Q: A phenylalanine in a loop marks this site on the target, a CDI immunity protein domain-containing protein from Photorhabdus. We start from two sequences.

Target: MNKEQISWLMTTKDYLYQDHGRDLYDVIYATLSEDKMSYKLFLKMASEGHGFSPSEGFSYALDQDWDIPEEFNEVTFFLGEYESLSISPNHFVQLMQYITDAYIQAYPNDKASVELYMEQLRERYP

Minibinder, 66 residues: SDPDAYFLEDFIRPDPEEPGKRFKVRLLETAQGNYSISIIRPRRAPEVAWISKELFDELLEFFRSQ

Co-folded model of the target and the binder:
């Protein structure tokens, strides 16, 4: 992956690391740097309640990854076999909005689609 | 031709190691042409392998035939 293609994401690192978003940043960074999927697709999957694992022992989970999705009450991150961090769904949406705003600055032609996915995400986790 | 398209199919199976429990097998294809199989158990980190298209297609046929 070209550093210029993911440099927009790197601008979010300090904020995320200071606001309980370290594991989220690291999951997205690994996903994009290893070319597993685009940011737009990552966000779309999140808006549909699906987490992702870019590599063994590194992942995060959303409601459709739970046995009983209706019991979902926290966004969980996994490092190795243990849960590393959990944040509230509302906080997750706030962090994703921050990341998406940085994405829009880099790719303004994608604004309409990522804003739609963000609206769906907000509706999913009010 | 949707660049944001993905394929995801889940197969729920009895867990042979934990009687009365189930796990989820997830087959995922991304628009980037990446293929994975995941084993998802409650409250545990998923086990994931990124695999060839050929193996993905064989696994998909296998799990659909069960």
């Amino acid at each position: 992956m070209n550093k210029e293609q993911i440099s927009w994401l790197m601008t979010t690192k300090d904020y995320l690391y200071q606001d309980h978003g370290r594991d989220l940043y690291d999951v997205i960074y690994a996903t994009l740097s290893e070319d597993k999927m685009s940011y737009k697709l990552f966000l779309k999957m999140a808006s549909e309640g699906h987490g992702f694992s870019p590599s063994e022992g590194f992942s995060y989970a959303l409601d459709q990854d739970w046995d009983i999705p209706e019991e979902f009450n926290e966004v969980t991150f996994f490092l190795g076999e243990y849960e590393s961090l959990s944040i509230s769904p509302n906080h997750f949406v706030q962090l994703m909005q921050y990341i998406t705003d940085a994405y829009i600055q880099a790719y303004p032609n994608d604004k309409a689609s990522v804003e739609l996915y963000m609206e769906q995400l907000r509706e999913r986790y009010p | 031709s949707d660049p944001d398209a993905y394929f995801l199919e889940d197969f729920i199976r009895p867990d042979p190691e934990e009687p009365g429990k189930r796990f989820k097998v997830r087959l995922l294809e991304t628009a980037q042409g990446n293929y994975s199989i995941s084993i998802i158990r409650p409250r545990r980190a998923p086990e994931v392998a990124w695999i060839s298209k050929e193996l993905f297609d064989e696994l998909l046929e296998f799990f659909r035939s069960q």

What is the evidence here?

A: Structures and effects on binding are all computed, with nothing measured. Each design is compared with the working design, the best so far.

Q: Would phenylalanine in place of Trp50 hurt binding?

A: No, it should help, and it carries forward. Both rings rest against target Lys36 and Phe52. Phenylalanine trades a hydrogen bond to target Pro54's backbone for packing against that proline, perhaps a snugger fit.

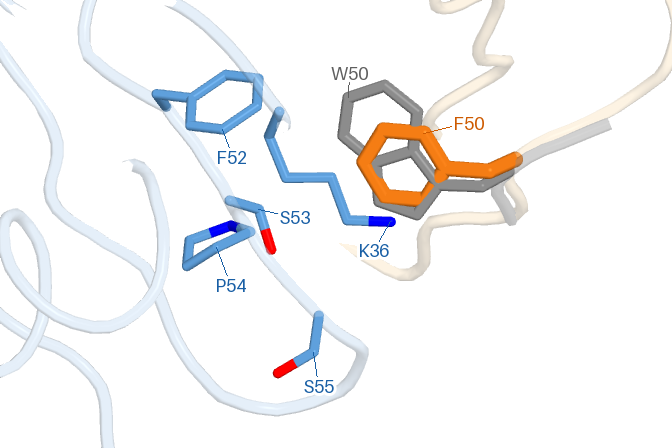
Phenylalanine in place of Trp50 near target Lys36, Phe52 and Pro54, with the old side chain gray, the new orange and target residues blue. In every panel, a dashed line is a polar contact in that particular model; the text goes by what most predictions agree on, which may be fewer bonds.

Q: Does alanine in place of Arg26 damage the interface?

A: Yes, binding likely suffers badly. Arginine forms a salt bridge with target Asp65 and a hydrogen bond to target Gln64's backbone. Alanine can make neither.

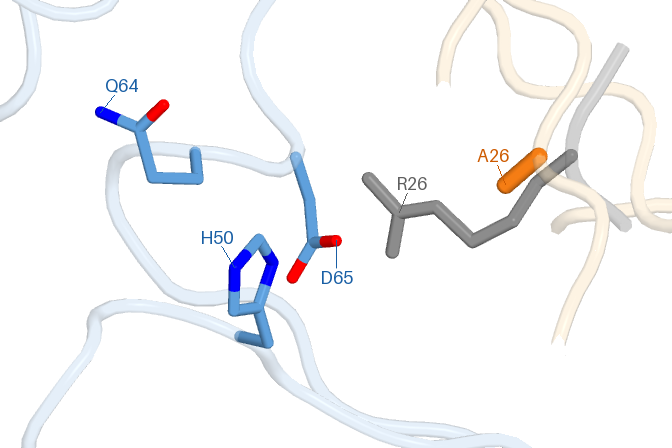
Alanine in place of Arg26, near target Gln64 and Asp65.

Q: Would I regret ordering valine in place of Tyr6?

A: Probably; predicted binding gets much worse. Tyrosine lies against the target's helical Leu41, Met45 and Glu48, hydrogen-bonding to the glutamate. With the short valine, no reliable bound arrangement emerges.

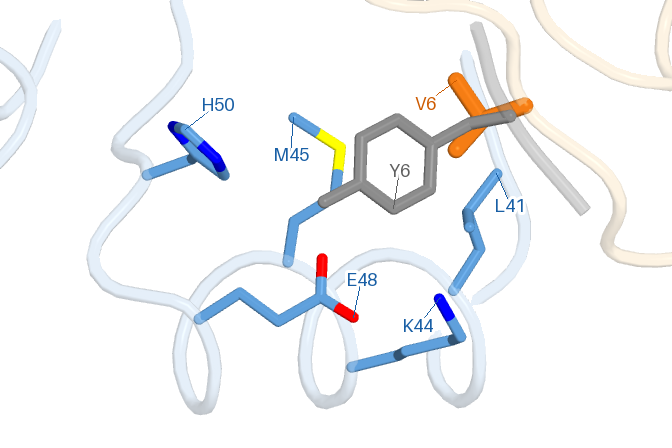
Valine in place of Tyr6, near target Leu41, Met45 and Glu48.

Q: True or false: alanine in place of Leu28 loosens binding.

A: True, it is predicted to bind less tightly. Leucine covers target Met45 and Phe52, a greasy patch that alanine seems too short to reach.

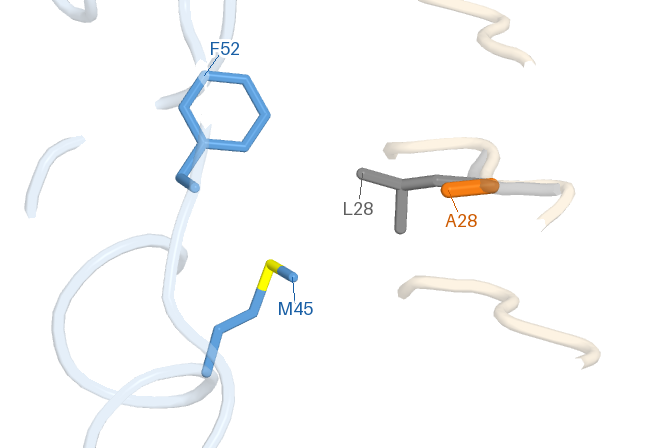
Alanine in place of Leu28, near target Met45 and Phe52.

Q: Would asparagine in place of Pro42 hurt?

A: No, likely no real effect, so proline stays. Both touch target Asp67. Asparagine adds a hydrogen bond to its backbone, and binder Arg43 pairs with target Glu74, without evident benefit.

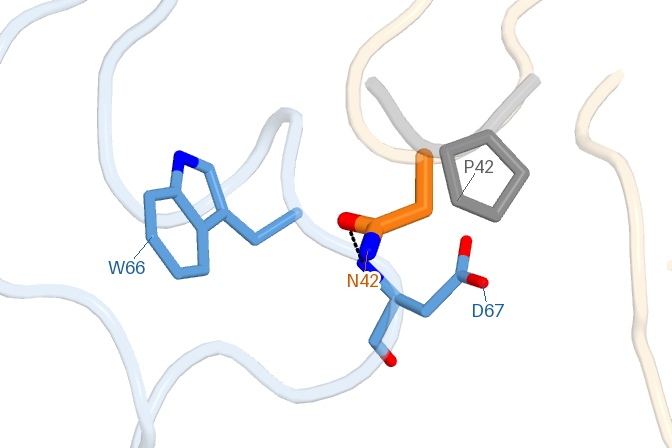
Asparagine in place of Pro42, near target Trp66 and Asp67.

Q: Does histidine in place of Tyr6, with serine in place of Asn34, harm the interface?

A: Yes, binding likely suffers greatly. Histidine still meets target Leu41 and Met45 but loses Glu48. Serine lacks asparagine's hydrogen bonds to the backbone of target Asp35 and Lys36. Either edit, or both, could be responsible.

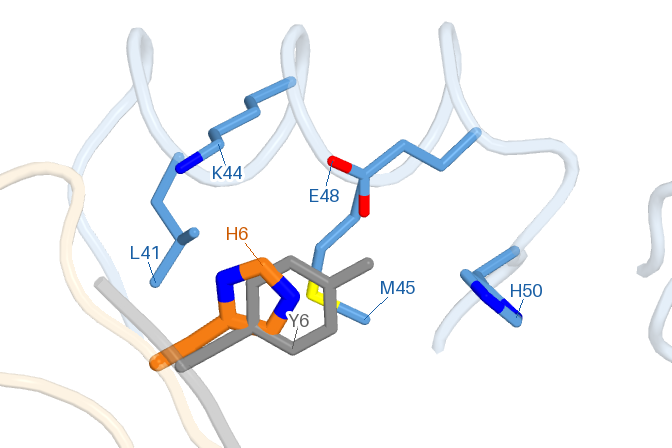
Histidine in place of Tyr6, near target Leu41, Lys44 and Met45.

Q: Is leucine in place of Lys24 something I'd regret?

A: Not really; predicted binding is about unchanged, and lysine stays. A hydrogen bond to target Gln64's backbone gives way to packing against target Asp65, so that bond looks dispensable.

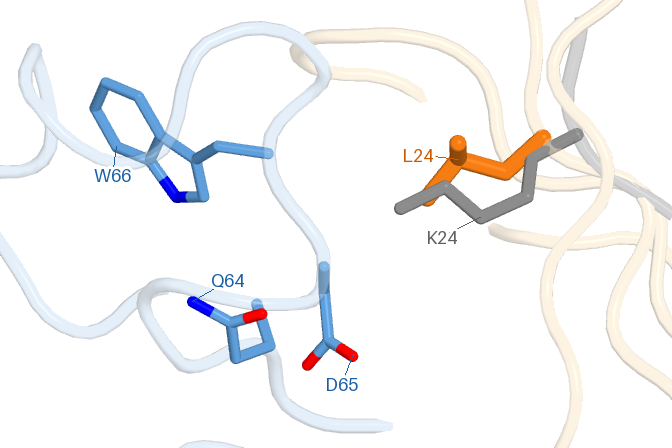
Leucine in place of Lys24, near target Gln64 and Asp65.

Q: True or false: glutamate in place of Phe50 weakens binding.

A: True, by prediction. Glutamate gains a salt bridge with target Lys36 but gives up target Phe52 and Pro54, and binder Val48 slips off target Ser53 and Ser55. The charge pair apparently cannot replace that packing.

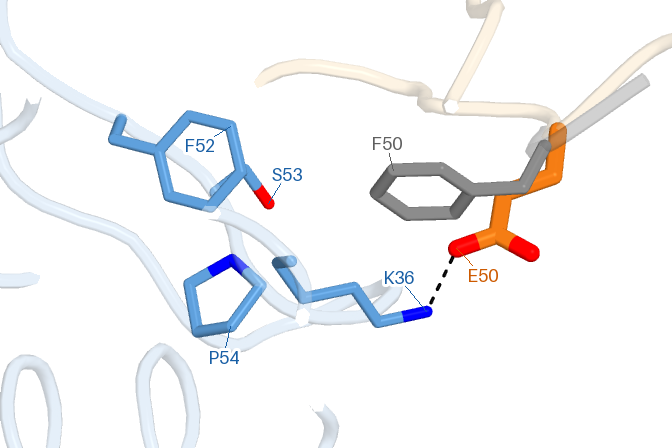
Glutamate in place of Phe50, near target Lys36, Phe52 and Pro54.

Q: Would leucine in place of Phe50 hurt?

A: Yes, it's predicted to hurt a lot. Leucine only grazes target Lys36, missing Phe52 and Pro54, and binder Val48 again leaves the serines. A flat ring seems to matter more than greasiness alone.

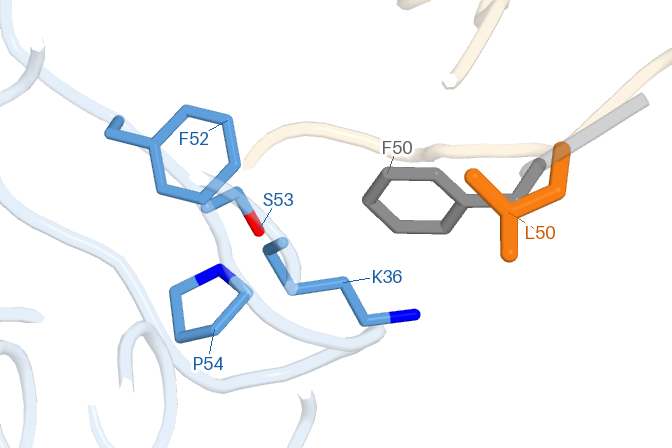
Leucine in place of Phe50, near target Lys36, Phe52 and Pro54.

Q: Can you tell me whether lysine in place of Tyr6 damages the interface?

A: Binding likely suffers. Lysine keeps contact with target Leu41 and Met45 and forms a salt bridge with Glu48, which may soften the loss of the ring. But it also brings positive charge close to target Lys44.

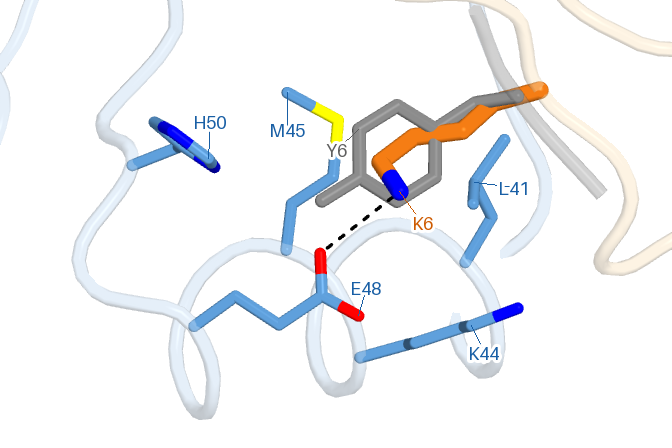
Lysine in place of Tyr6, near target Lys44, Met45 and Glu48.

Q: Would I regret lysine in place of Leu28?

A: Probably; modelled binding gets far worse, with no trustworthy docked position. Burying a charge where leucine meets target Met45 and Phe52 is presumably costlier than leaving a gap.

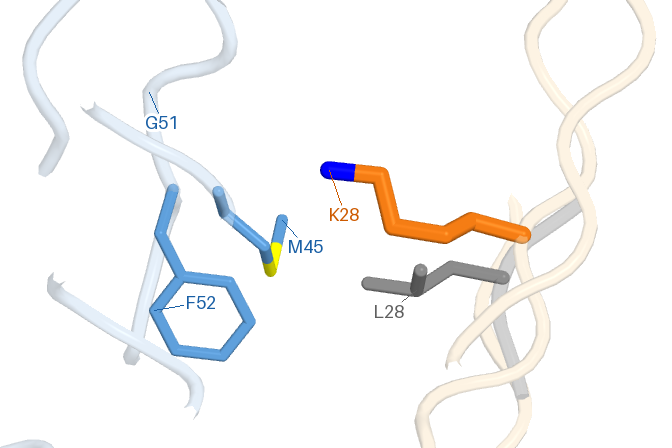
Lysine in place of Leu28, near target Met45 and Phe52.

Q: True or false: tyrosine in place of Asn34 makes binding less tight.

A: True, weaker binding is expected. Tyrosine leans on target Asp35 and Lys36 and hydrogen-bonds to target Glu34's backbone, but asparagine's backbone bonds to the first two vanish. Binder Phe50 also loses target Phe52, suggesting the bulk disturbs nearby packing.

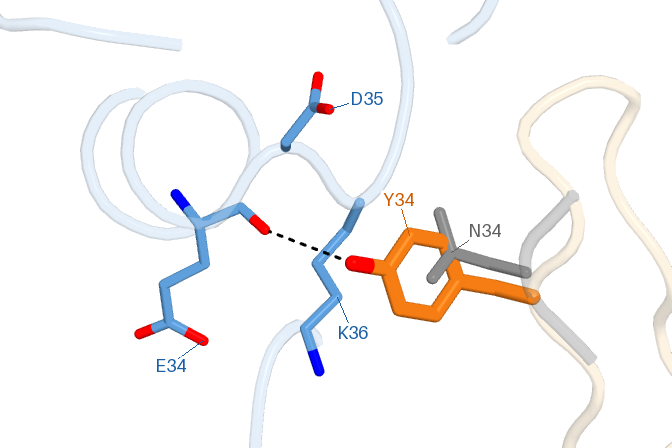
Tyrosine in place of Asn34, near target Glu34, Asp35 and Lys36.

Q: Would tryptophan in place of Leu8 hurt?

A: Yes, it's predicted to. Both contact target His50, but the larger ring may shift the binder. Its Gln32 gains hydrogen bonds, while its Arg26 and Val48 lose theirs to target Gln64 and Glu56.

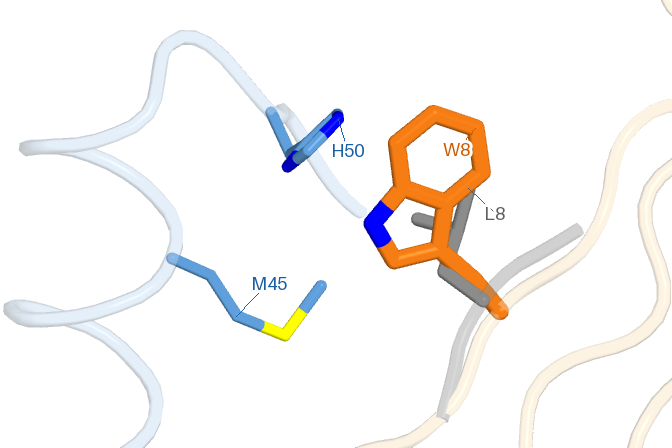
Tryptophan in place of Leu8, near target Met45 and His50.

Q: Does leucine in place of both Asp2 and Ala5 damage the interface?

A: No, binding likely holds, though neither edit is kept. Aspartate's salt bridge with target Lys44 goes, and the leucines merely brush target Lys40 and Leu41. Both positions look peripheral.

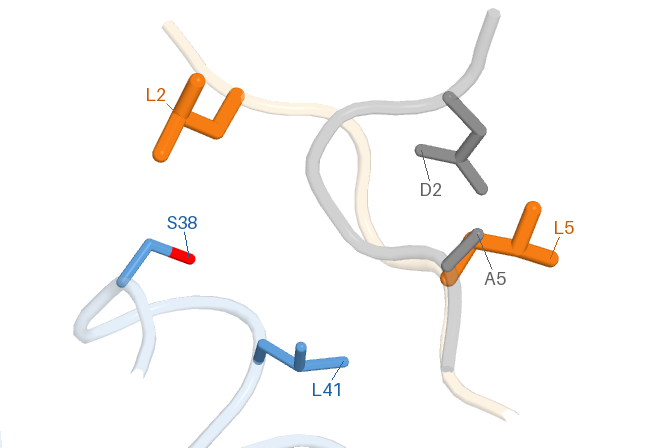
Leucine in place of Asp2 and Ala5, near target Ser38 and Leu41, with the old binder laid onto the new pose.

Q: Is alanine in place of Pro46 an order I'd regret?

A: No, it improves predicted binding and joins the working design. Proline simply rests on target Ser59, while alanine makes a backbone hydrogen bond to it, plausibly using the amide hydrogen proline lacks. Binder Ala45 also gains target Gly57. Binder Arg43 pairs with target Glu74 again, but that also happens in designs that fare worse.

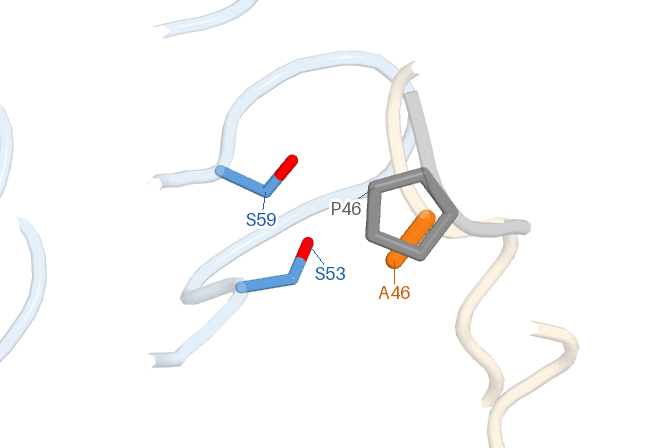
Alanine in place of Pro46, near target Ser53 and Ser59.

Q: True or false: tryptophan in place of Tyr6 lowers affinity.

A: True, and the predicted drop is large. Tryptophan retains most of the packing but loses target Lys44 and the hydrogen bond to Glu48, while binder Asp4 comes away from target Tyr117. Tyrosine's shape and hydroxyl may both count.

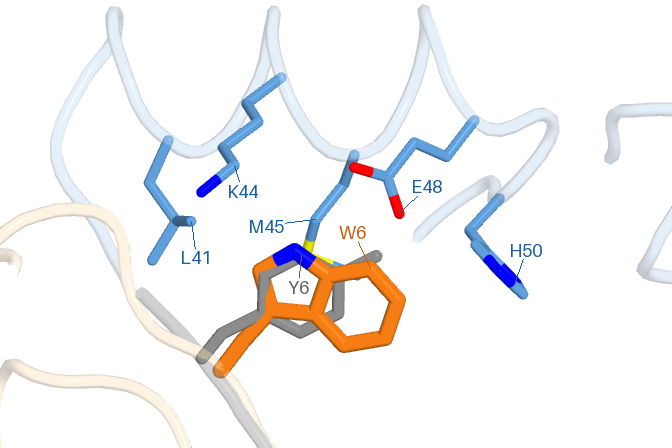
Tryptophan in place of Tyr6, near target Lys44, Met45 and Glu48.

Q: Would glutamate in place of Asp2 hurt?

A: No, likely no real effect, and aspartate stays. A backbone hydrogen bond to target Lys40 replaces the salt bridge with target Lys44, and binder Asp4 loses its salt bridge with Lys40. This end seems to tolerate rearrangement.

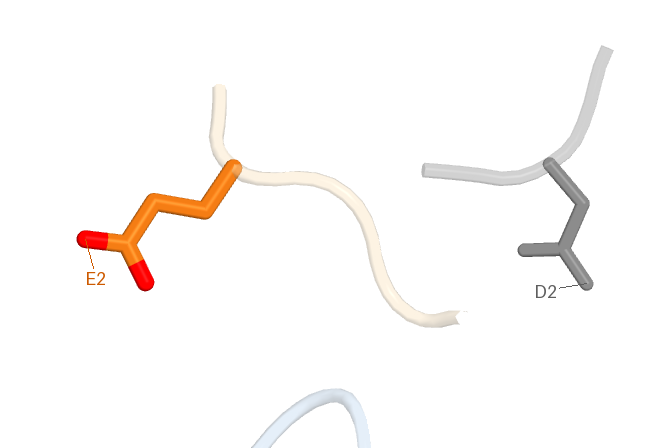
Glutamate in place of Asp2, with the old binder laid onto the new pose.

Q: Does threonine in place of Leu8 harm the interface?

A: Yes, binding likely suffers. Shorter and more polar, threonine scarcely reaches target His50. With tryptophan also faring worse, leucine's middling size seems to suit this spot.

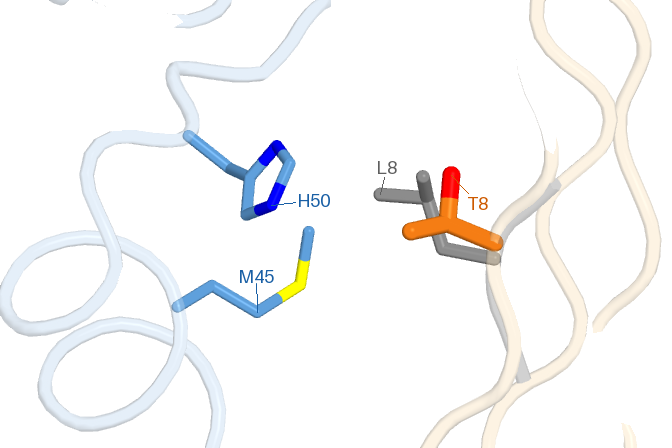
Threonine in place of Leu8, near target Met45 and His50.

Q: Would I regret threonine in place of Arg22, together with arginine in place of Tyr35?

A: No, predicted binding improves, and both are kept. Neither position holds a lasting contact with the target before or after, so contacts don't explain the gain, and neither edit can be credited alone.

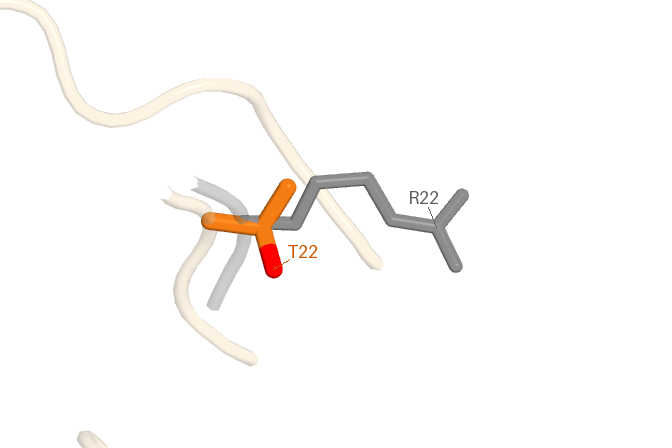
Threonine in place of Arg22, with no target residue close enough to draw.

Q: Which design is best overall?

A: That one, with a confidently modelled interface and predicted binding far better than the start's. It carries phenylalanine in place of Trp50, alanine in place of Pro46, threonine in place of Arg22 and arginine in place of Tyr35.

Its sequence: SDPDAYFLEDFIRPDPEEPGKTFKVRLLETAQGNRSISIIRPRRAAEVAFISKELFDELLEFFRSQ

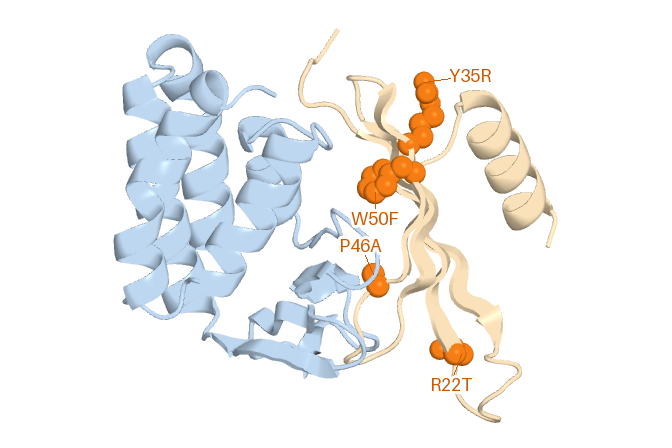
The final complex, target pale blue and binder pale orange, with side chains that differ from the start as orange spheres.

Q: What does this target want from a binder?

A: The predictions favor well-fitted packing around target Met45 and Phe52. That means binder Tyr6 along the helix with its hydroxyl on target Glu48, Leu28 over the greasy patch, Phe50 against target Phe52 and Pro54, and Leu8 beside target His50.

They also favor particular polar partners: binder Arg26 for target Asp65, the compact Asn34 for the backbone of target Asp35 and Lys36, and a free backbone amide at binder position 46 for target Ser59. Binder positions 2, 5, 24 and 42 appear more forgiving.

They argue against shortening Arg26, shrinking the packing residues, putting tryptophan at binder positions 6, 8 or 50, and introducing charge at 6, 28 or 50, even where it offers a salt bridge.